Shaping a nanobody against a STAS-like domain

The surface this nanobody covers, on a STAS-like domain-containing protein from Weeksellaceae, runs from a strand near the N-terminus across neighbouring helices and loops. It mixes nonpolar side chains with exposed acidic ones. All structures and binding outcomes here come from computation, not experiment.

Target sequence: MIYNLMATLYIKDFSTTPGVRSRDEGPYSGEEFRNTILEPAIRESLKSGEKIKVVLDGTLGYATSFLEEVFGGIVRSFGYDNIKRLIEVVSIQRPYYIDDVNEYMNDAKNMGRAVR

Starting nanobody: DVQLVESGGGLVNPGGSLRLSCAASGRTFLTPAMGWFRQAPGKEREFVVAINRRGDTYDAVSLEGRFTISRDNAKNTVYLQINSLRPEDTAVYYCASRAFILKSSVYKPEAWKYWGQGTLVTVSS

Predicted structure:
Amino acid sequence: MIYNLMATLYIKDFSTTPGVRSRDEGPYSGEEFRNTILEPAIRESLKSGEKIKVVLDGTLGYATSFLEEVFGGIVRSFGYDNIKRLIEVVSIQRPYYIDDVNEYMNDAKNMGRAVR
Amino acid sequence: DVQLVESGGGLVNPGGSLRLSCAASGRTFLTPAMGWFRQAPGKEREFVVAINRRGDTYDAVSLEGRFTISRDNAKNTVYLQINSLRPEDTAVYYCASRAFILKSSVYKPEAWKYWGQGTLVTVSS
Repeated sequence: MIYNLMATLYIKDFSTTPGVRSRDEGPYSGEEFRNTILEPAIRESLKSGEKIKVVLDGTLGYATSFLEEVFGGIVRSFGYDNIKRLIEVVSIQRPYYIDDVNEYMNDAKNMGRAVR
Repeated sequence: DVQLVESGGGLVNPGGSLRLSCAASGRTFLTPAMGWFRQAPGKEREFVVAINRRGDTYDAVSLEGRFTISRDNAKNTVYLQINSLRPEDTAVYYCASRAFILKSSVYKPEAWKYWGQGTLVTVSS
């Protein structure tokens, strides 16, 4: 059963000190994480139905611009319904990040941005 | 860019053991998962074993545990220990890397982004 398959992705494996939105602003940016790690995994997840659990715990925290770039960005790229079906976000140490992520995903859904 | 360089291949007697190495260089933080594939003459490239950054391993069921992967994160290097070598293990062994392992695609060569040039293992008969 493919719905029983869930891979776990820890953002701390990318960086324990994630940066801000864009590659141009500094290292370990939301743009870098989204483009090089998360979106390639989502493209495979779309084909297979294997879900991805994204774990936020274990870092020194997140800039709002990092979280919006990552989670708003994947909604803009793949659509809200696909992301809600395939992606689970976990933040046990700082549960308020879940509220932020949900807000960014909902805002991205409502904007309906064209693919860049 | 990530570059992968395998080493350690050679001619070995049946029943012997061999240790292959794969050194990664470049922007290795973008491809923390590493693995091994092999290709015998006239056959398709076959998944052998993989390891993620946390040390979890993924093995081909058909190889029944004779192949063990390990990693040294300080050196950006993975190792393949091959035990109880058999003539059918003769193949070119390729190191590969990717950003993140999904079980549904771990065995698929097309899911792996960077590849080494390969190292030949020959098991005499």

Residues are numbered sequentially along each chain, not by an antibody scheme. The binder's CDR1 lies against the target's Phe14, Tyr28, Glu32 and Thr36, CDR2 meets Tyr10 and Asp13, and CDR3 reaches from the strand at Ala7 to Glu44 and Glu50. Each round is compared with the parent sequence, the best design up to that point.

Round 1 swaps Lys103 to Pro in CDR3, and the predicted consequence for complex formation is a loss. Lysine makes a backbone hydrogen bond to the target's Glu50, whereas proline only rests against the target's Asn4. Proline has no amide hydrogen and restricts the backbone, either of which could cost that bond.

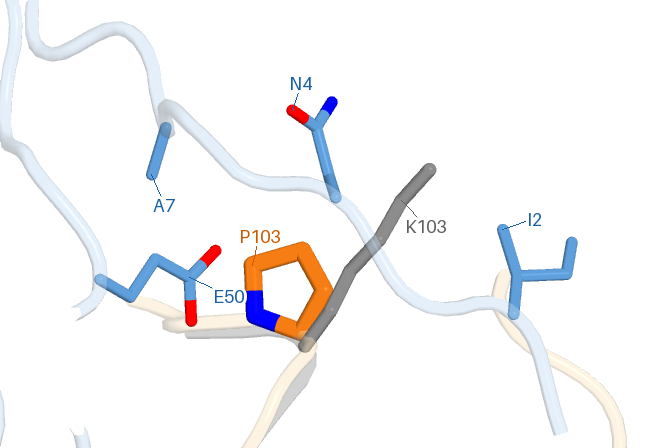
Lys103 to Pro near the target's Asn4 and Glu50, with the old side chain gray, the new one orange and target residues blue. In every panel, a dashed line is a polar contact in that particular model; the description keeps to bonds found in a majority of the models.

In round 2, introducing Arg27 to Lys in CDR1 leaves predicted affinity about unchanged. Arginine forms a salt bridge with the target's Glu32, which lysine only grazes. The bridge apparently contributes little, or the retained positive charge suffices. The parent keeps arginine.

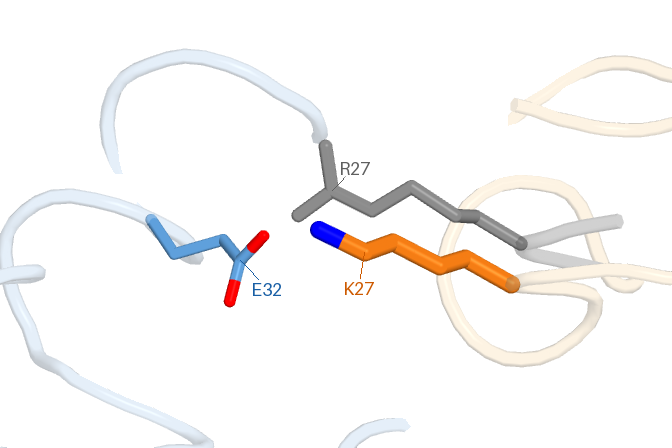
Arg27 to Lys beside the target's Glu32.

The round 3 binder, bearing Arg53 to Asp in CDR2, falls far below the parent in predicted binding. Both side chains lie against the target's Asp13, but the swap puts one carboxylate beside another. Repulsion is the likely cause.

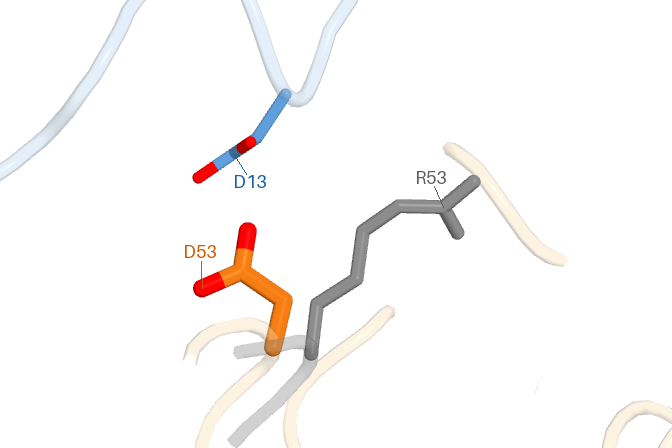
Arg53 to Asp beside the target's Asp13.

With Ser105 to Asn in CDR3, round 4, the binder is expected to bind much less tightly. Asparagine still hydrogen-bonds to the target's Glu44, but the binder's Leu102 loses contact with the target's Ala41. The larger side chain may shift the loop, though these contacts hardly explain so large a drop.

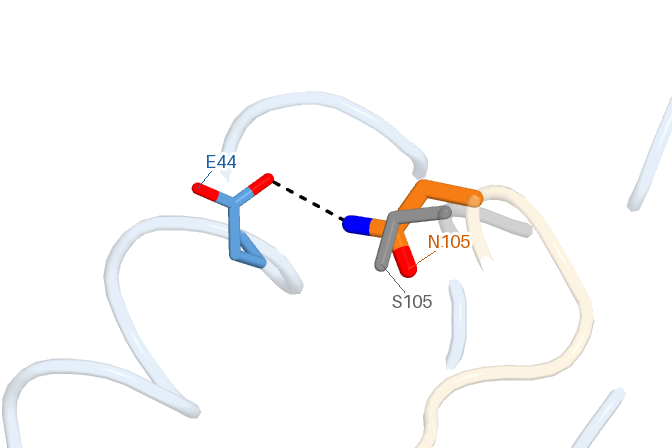
Ser105 to Asn beside the target's Glu44.

Round 5 combines Arg53 to Gln with Ser104 to Tyr, and the modelled binder plausibly binds worse. Glutamine scarcely reaches the target's Asp13. Tyrosine lies against the target's Ile2 and Ser48, giving up serine's hydrogen bonds to Ser48 and Glu50, while the binder's Phe100 gains contact with the target's Ala41. Either swap could be responsible.

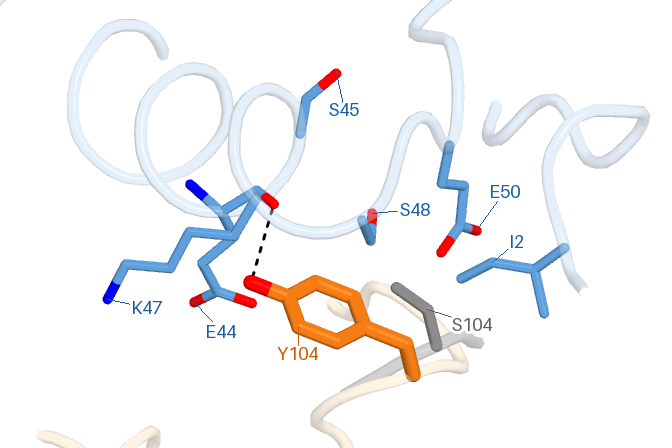
Ser104 to Tyr among the target's Ile2, Ser48 and Glu50.

For Phe100 to Val in CDR3, round 6, the predicted consequence is a gain. Phenylalanine spreads over the target's Ala7, Thr8 and Leu9, while valine touches only Leu9. The binder's Leu102 trades contact with the target's Ala41 for Ala7, suggesting that a smaller neighbour lets it settle nearer the strand. Val100 enters the parent sequence.

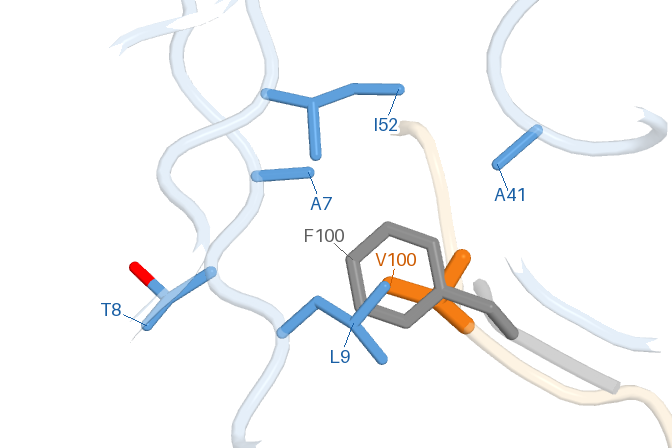
Phe100 to Val beside the target's Ala7, Thr8 and Leu9.

Introducing Val100 to Ile in round 7 makes no real difference to computed affinity. Both branched side chains rest on the target's Leu9, and the extra carbon finds no new partner. Valine stays.

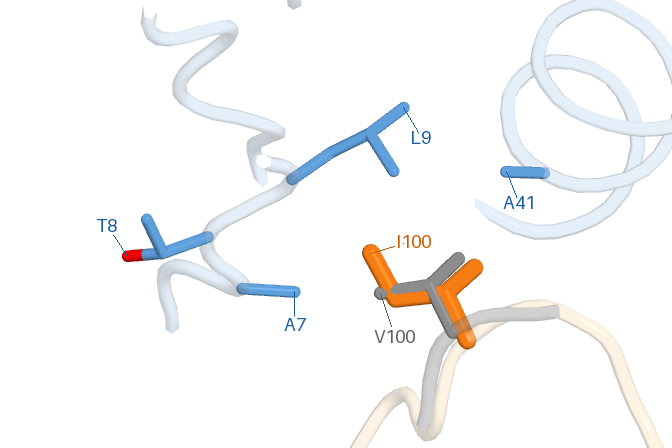
Val100 to Ile beside the target's Leu9.

In round 8, the binder bearing Ser104 to Arg is predicted to underperform the parent. Arginine touches the target's Leu5 and Ser48, bonds to the Ser48 backbone and keeps the backbone bond to Glu50, but serine's side-chain bonds are gone. The binder's Arg98 and Ser105 also both lose their hold on the target's Glu44. Bulk here seems to disturb the surrounding polar network.

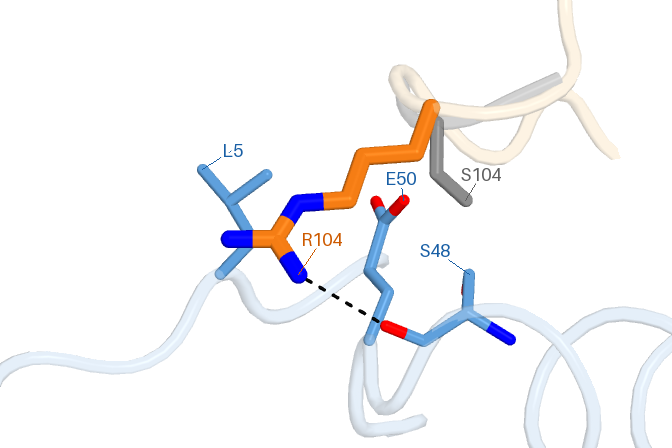
Ser104 to Arg among the target's Leu5, Ser48 and Glu50.

With Lys103 to Pro in round 9, now alongside Val100, the modelled binder may well bind far more weakly. In this parent, lysine lies on the target's Leu5 and makes its backbone bond to Glu50. Proline does neither, and the binder's Ser104 loses its bond to the target's Ser48. Both proline rounds point to the importance of this stretch of backbone.

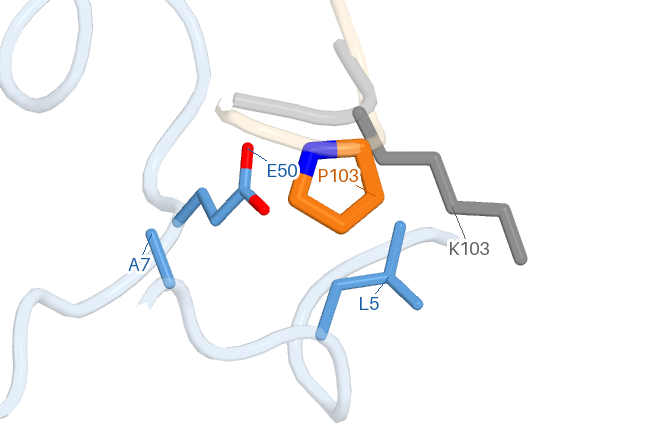
Lys103 to Pro near the target's Leu5 and Glu50.

Round 10 pairs Arg54 to Tyr in CDR2 with Ser105 to Asp, and predicted binding is far worse. No reliable complex emerges, so only the old contacts can guide us. Arginine meets the target's Tyr10, the Thr8 backbone and, through a salt bridge, Asp13; serine bonds to the target's Glu44. Removing the bridge and placing an acid near Glu44 could each do harm.

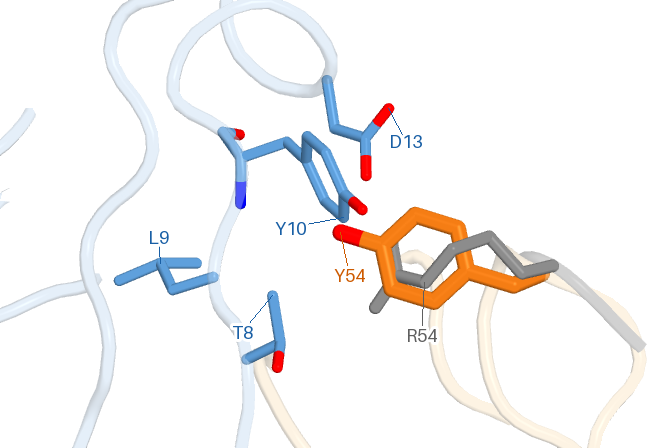
Arg54 to Tyr, laid onto the earlier design's pose, near the target's Thr8, Tyr10 and Asp13.

For Ala99 to Pro with Leu102 to Pro, round 11, the computed consequence is a large loss. In the parent, alanine touches the target's Ile37, and leucine sits among Ala7, Glu44, Ser45 and Glu50. The variant has no dependable pose. Two prolines may distort CDR3, but their effects cannot be separated.

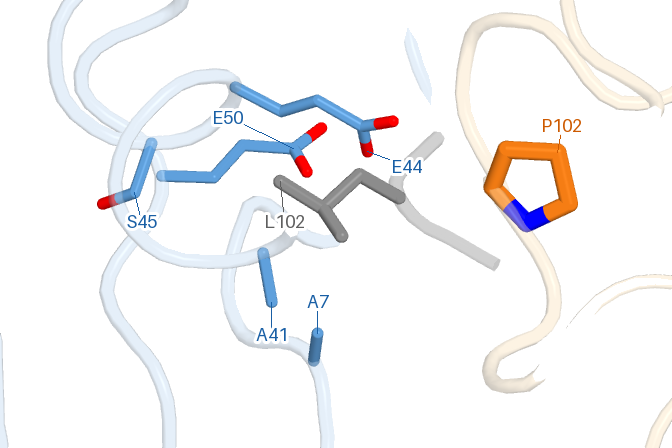
Leu102 to Pro near the target's Ala7, Glu44, Ser45 and Glu50.

Introducing Leu102 to Asn alone in round 12 sharply lowers predicted affinity, and the binder again cannot be placed with confidence. Asparagine is close to leucine in size but polar. This suggests that the site needs nonpolar packing, presumably against the target's Ala7 and the carbon portions of Glu44 and Glu50.

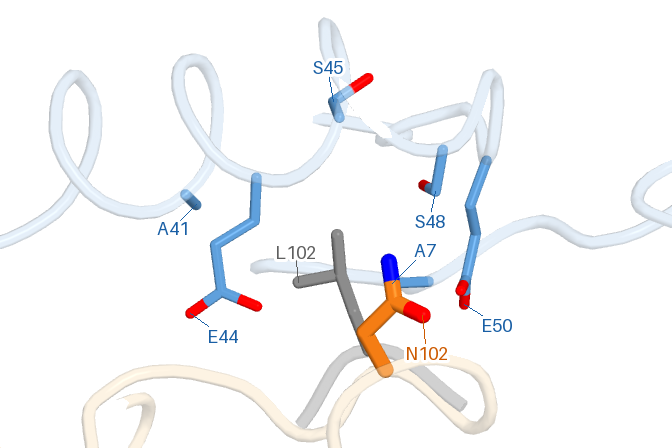
Leu102 to Asn, laid onto the earlier design's pose, near the target's Ala7, Glu44 and Glu50.

The round 13 binder, bearing Ala99 to Met and Leu102 to Phe, is predicted to perform much like the parent. Methionine touches the target's Ile37, as alanine does. Phenylalanine keeps leucine's partners and adds the target's Ala41 and Ile52, while the binder's Ser104 loses its bond to Ser48. The broader packing brings no net benefit in this pair, and neither swap is kept.

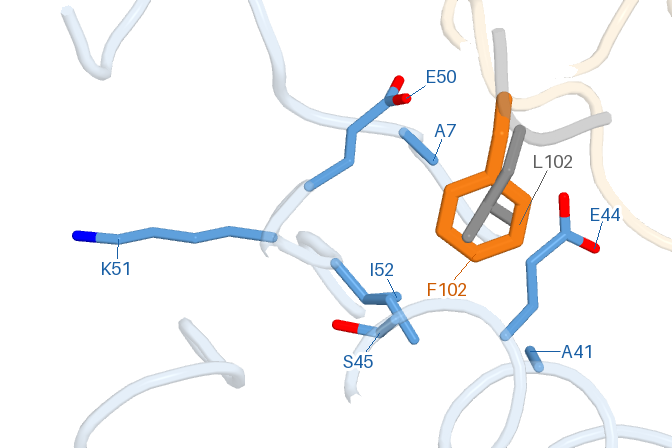
Leu102 to Phe among the target's Ala7, Ala41, Glu44 and Ile52.

With Phe29 to Tyr in CDR1 and Lys103 to Arg, round 14, the binder is expected to bind more tightly. Tyrosine preserves the ring's packing on the target's Phe14 and Tyr28 and adds a hydrogen bond to Glu32. Arginine repeats lysine's contacts with the target's Leu5 and Glu50. The new bond is an appealing explanation, but neither swap is tested alone. Both join the parent sequence.

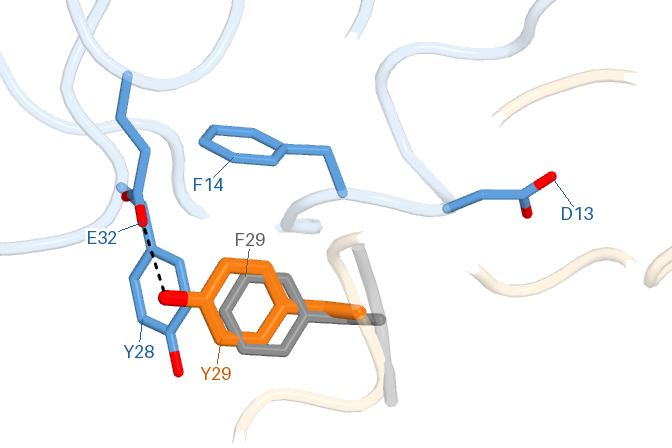
Phe29 to Tyr among the target's Phe14, Tyr28 and Glu32.

Round 15 swaps Leu102 to Lys, and predicted binding is far worse, with no credible pose. The target's Glu44 and Glu50 might seem to invite a positive charge, but leucine's snug contacts suggest a partly buried site, where a charged group would pay heavily for shedding water.

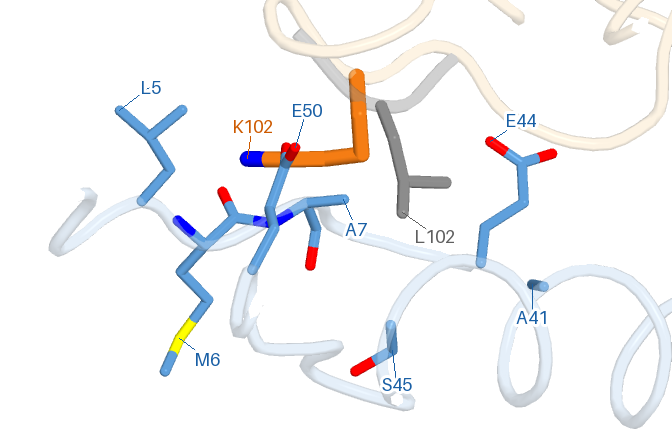
Leu102 to Lys, laid onto the earlier design's pose, near the target's Ala7, Glu44 and Glu50.

For Leu102 to Phe alone, round 16, the predicted consequence is a gain. The ring again adds the target's Ala41 and Ile52 to leucine's partners, probably filling the site better. The binder's Pro32 now touches the target's Asp13, while its Ala99 leaves Ile37 and its Ser104 releases Ser48. Met99 may have masked the benefit in round 13, though the parent has also changed since. Phe102 is carried forward.

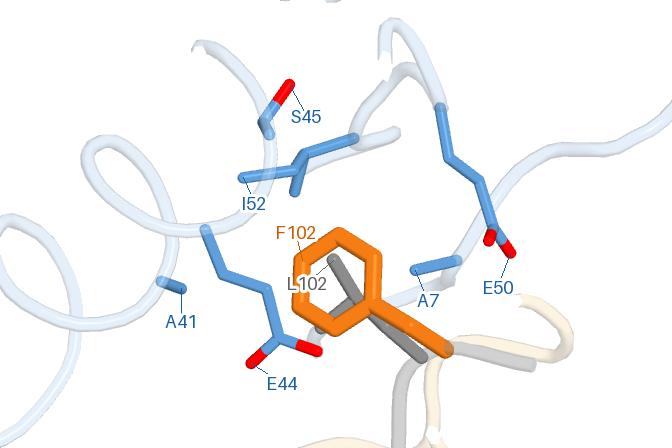
Leu102 to Phe among the target's Ala7, Ala41, Glu44 and Ile52.

Introducing Leu30 to Val in CDR1 with Phe102 to Tyr, round 17, greatly reduces predicted affinity and leaves no trustworthy pose. Leucine only brushes the target's Glu32, Thr36 and Ile37, whereas phenylalanine is closely surrounded. A hydroxyl in that site is the likelier culprit, consistent with the asparagine and lysine results, but the valine cannot be cleared.

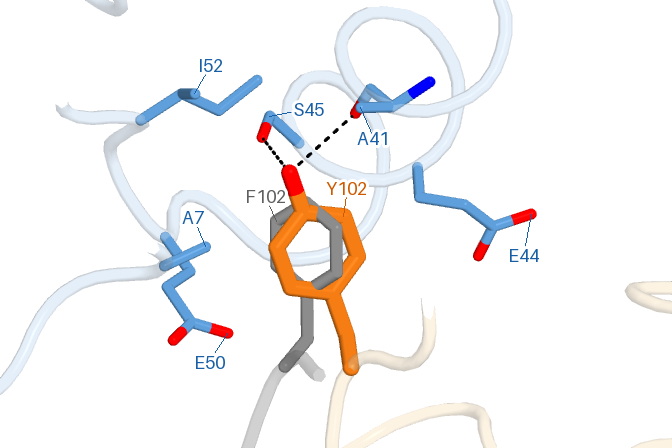
Phe102 to Tyr among the target's Ala7, Ala41, Glu44 and Ile52.

The best design is therefore that of round 16, carrying Phe29 to Tyr, Phe100 to Val, Leu102 to Phe and Lys103 to Arg. It has a confidently modelled interface and is predicted to bind far better than the starting nanobody.

Final nanobody: DVQLVESGGGLVNPGGSLRLSCAASGRTYLTPAMGWFRQAPGKEREFVVAINRRGDTYDAVSLEGRFTISRDNAKNTVYLQINSLRPEDTAVYYCASRAVIFRSSVYKPEAWKYWGQGTLVTVSS

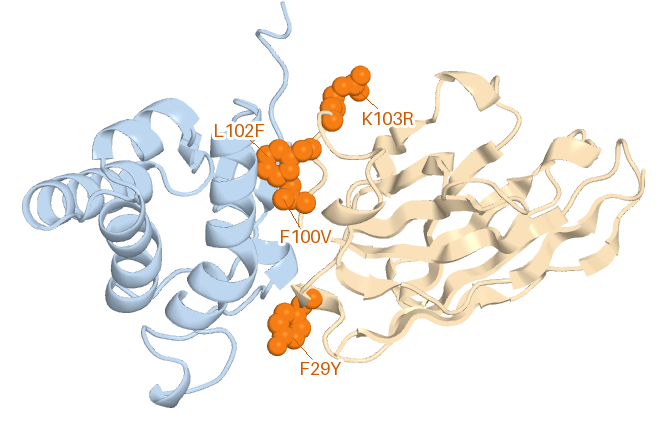
The whole final complex, with the target pale blue, the binder pale orange and side chains that differ from the start as orange spheres.

Against this target, the predictions favor a hydrophobic anchor at binder position 102, with phenylalanine the best tried, reaching the target's Ala7, Ala41 and Ile52. Nearby, they prefer valine or isoleucine to phenylalanine at 100. Lysine or arginine at 103 preserves the backbone bond to the target's Glu50, and small serines at 104 and 105 bond to Glu50 and Glu44, the latter also paired with the binder's Arg98. In CDR2, the favored design keeps Arg53 and Arg54 against the target's Asp13. In CDR1, it has Tyr29 on the target's Phe14 and Tyr28, bonded to Glu32, and either arginine or lysine appears to serve at 27. The predictions disfavor polar or charged side chains at 102, proline at 103, bulkier residues at 104 and 105, and an acid facing the target's Asp13.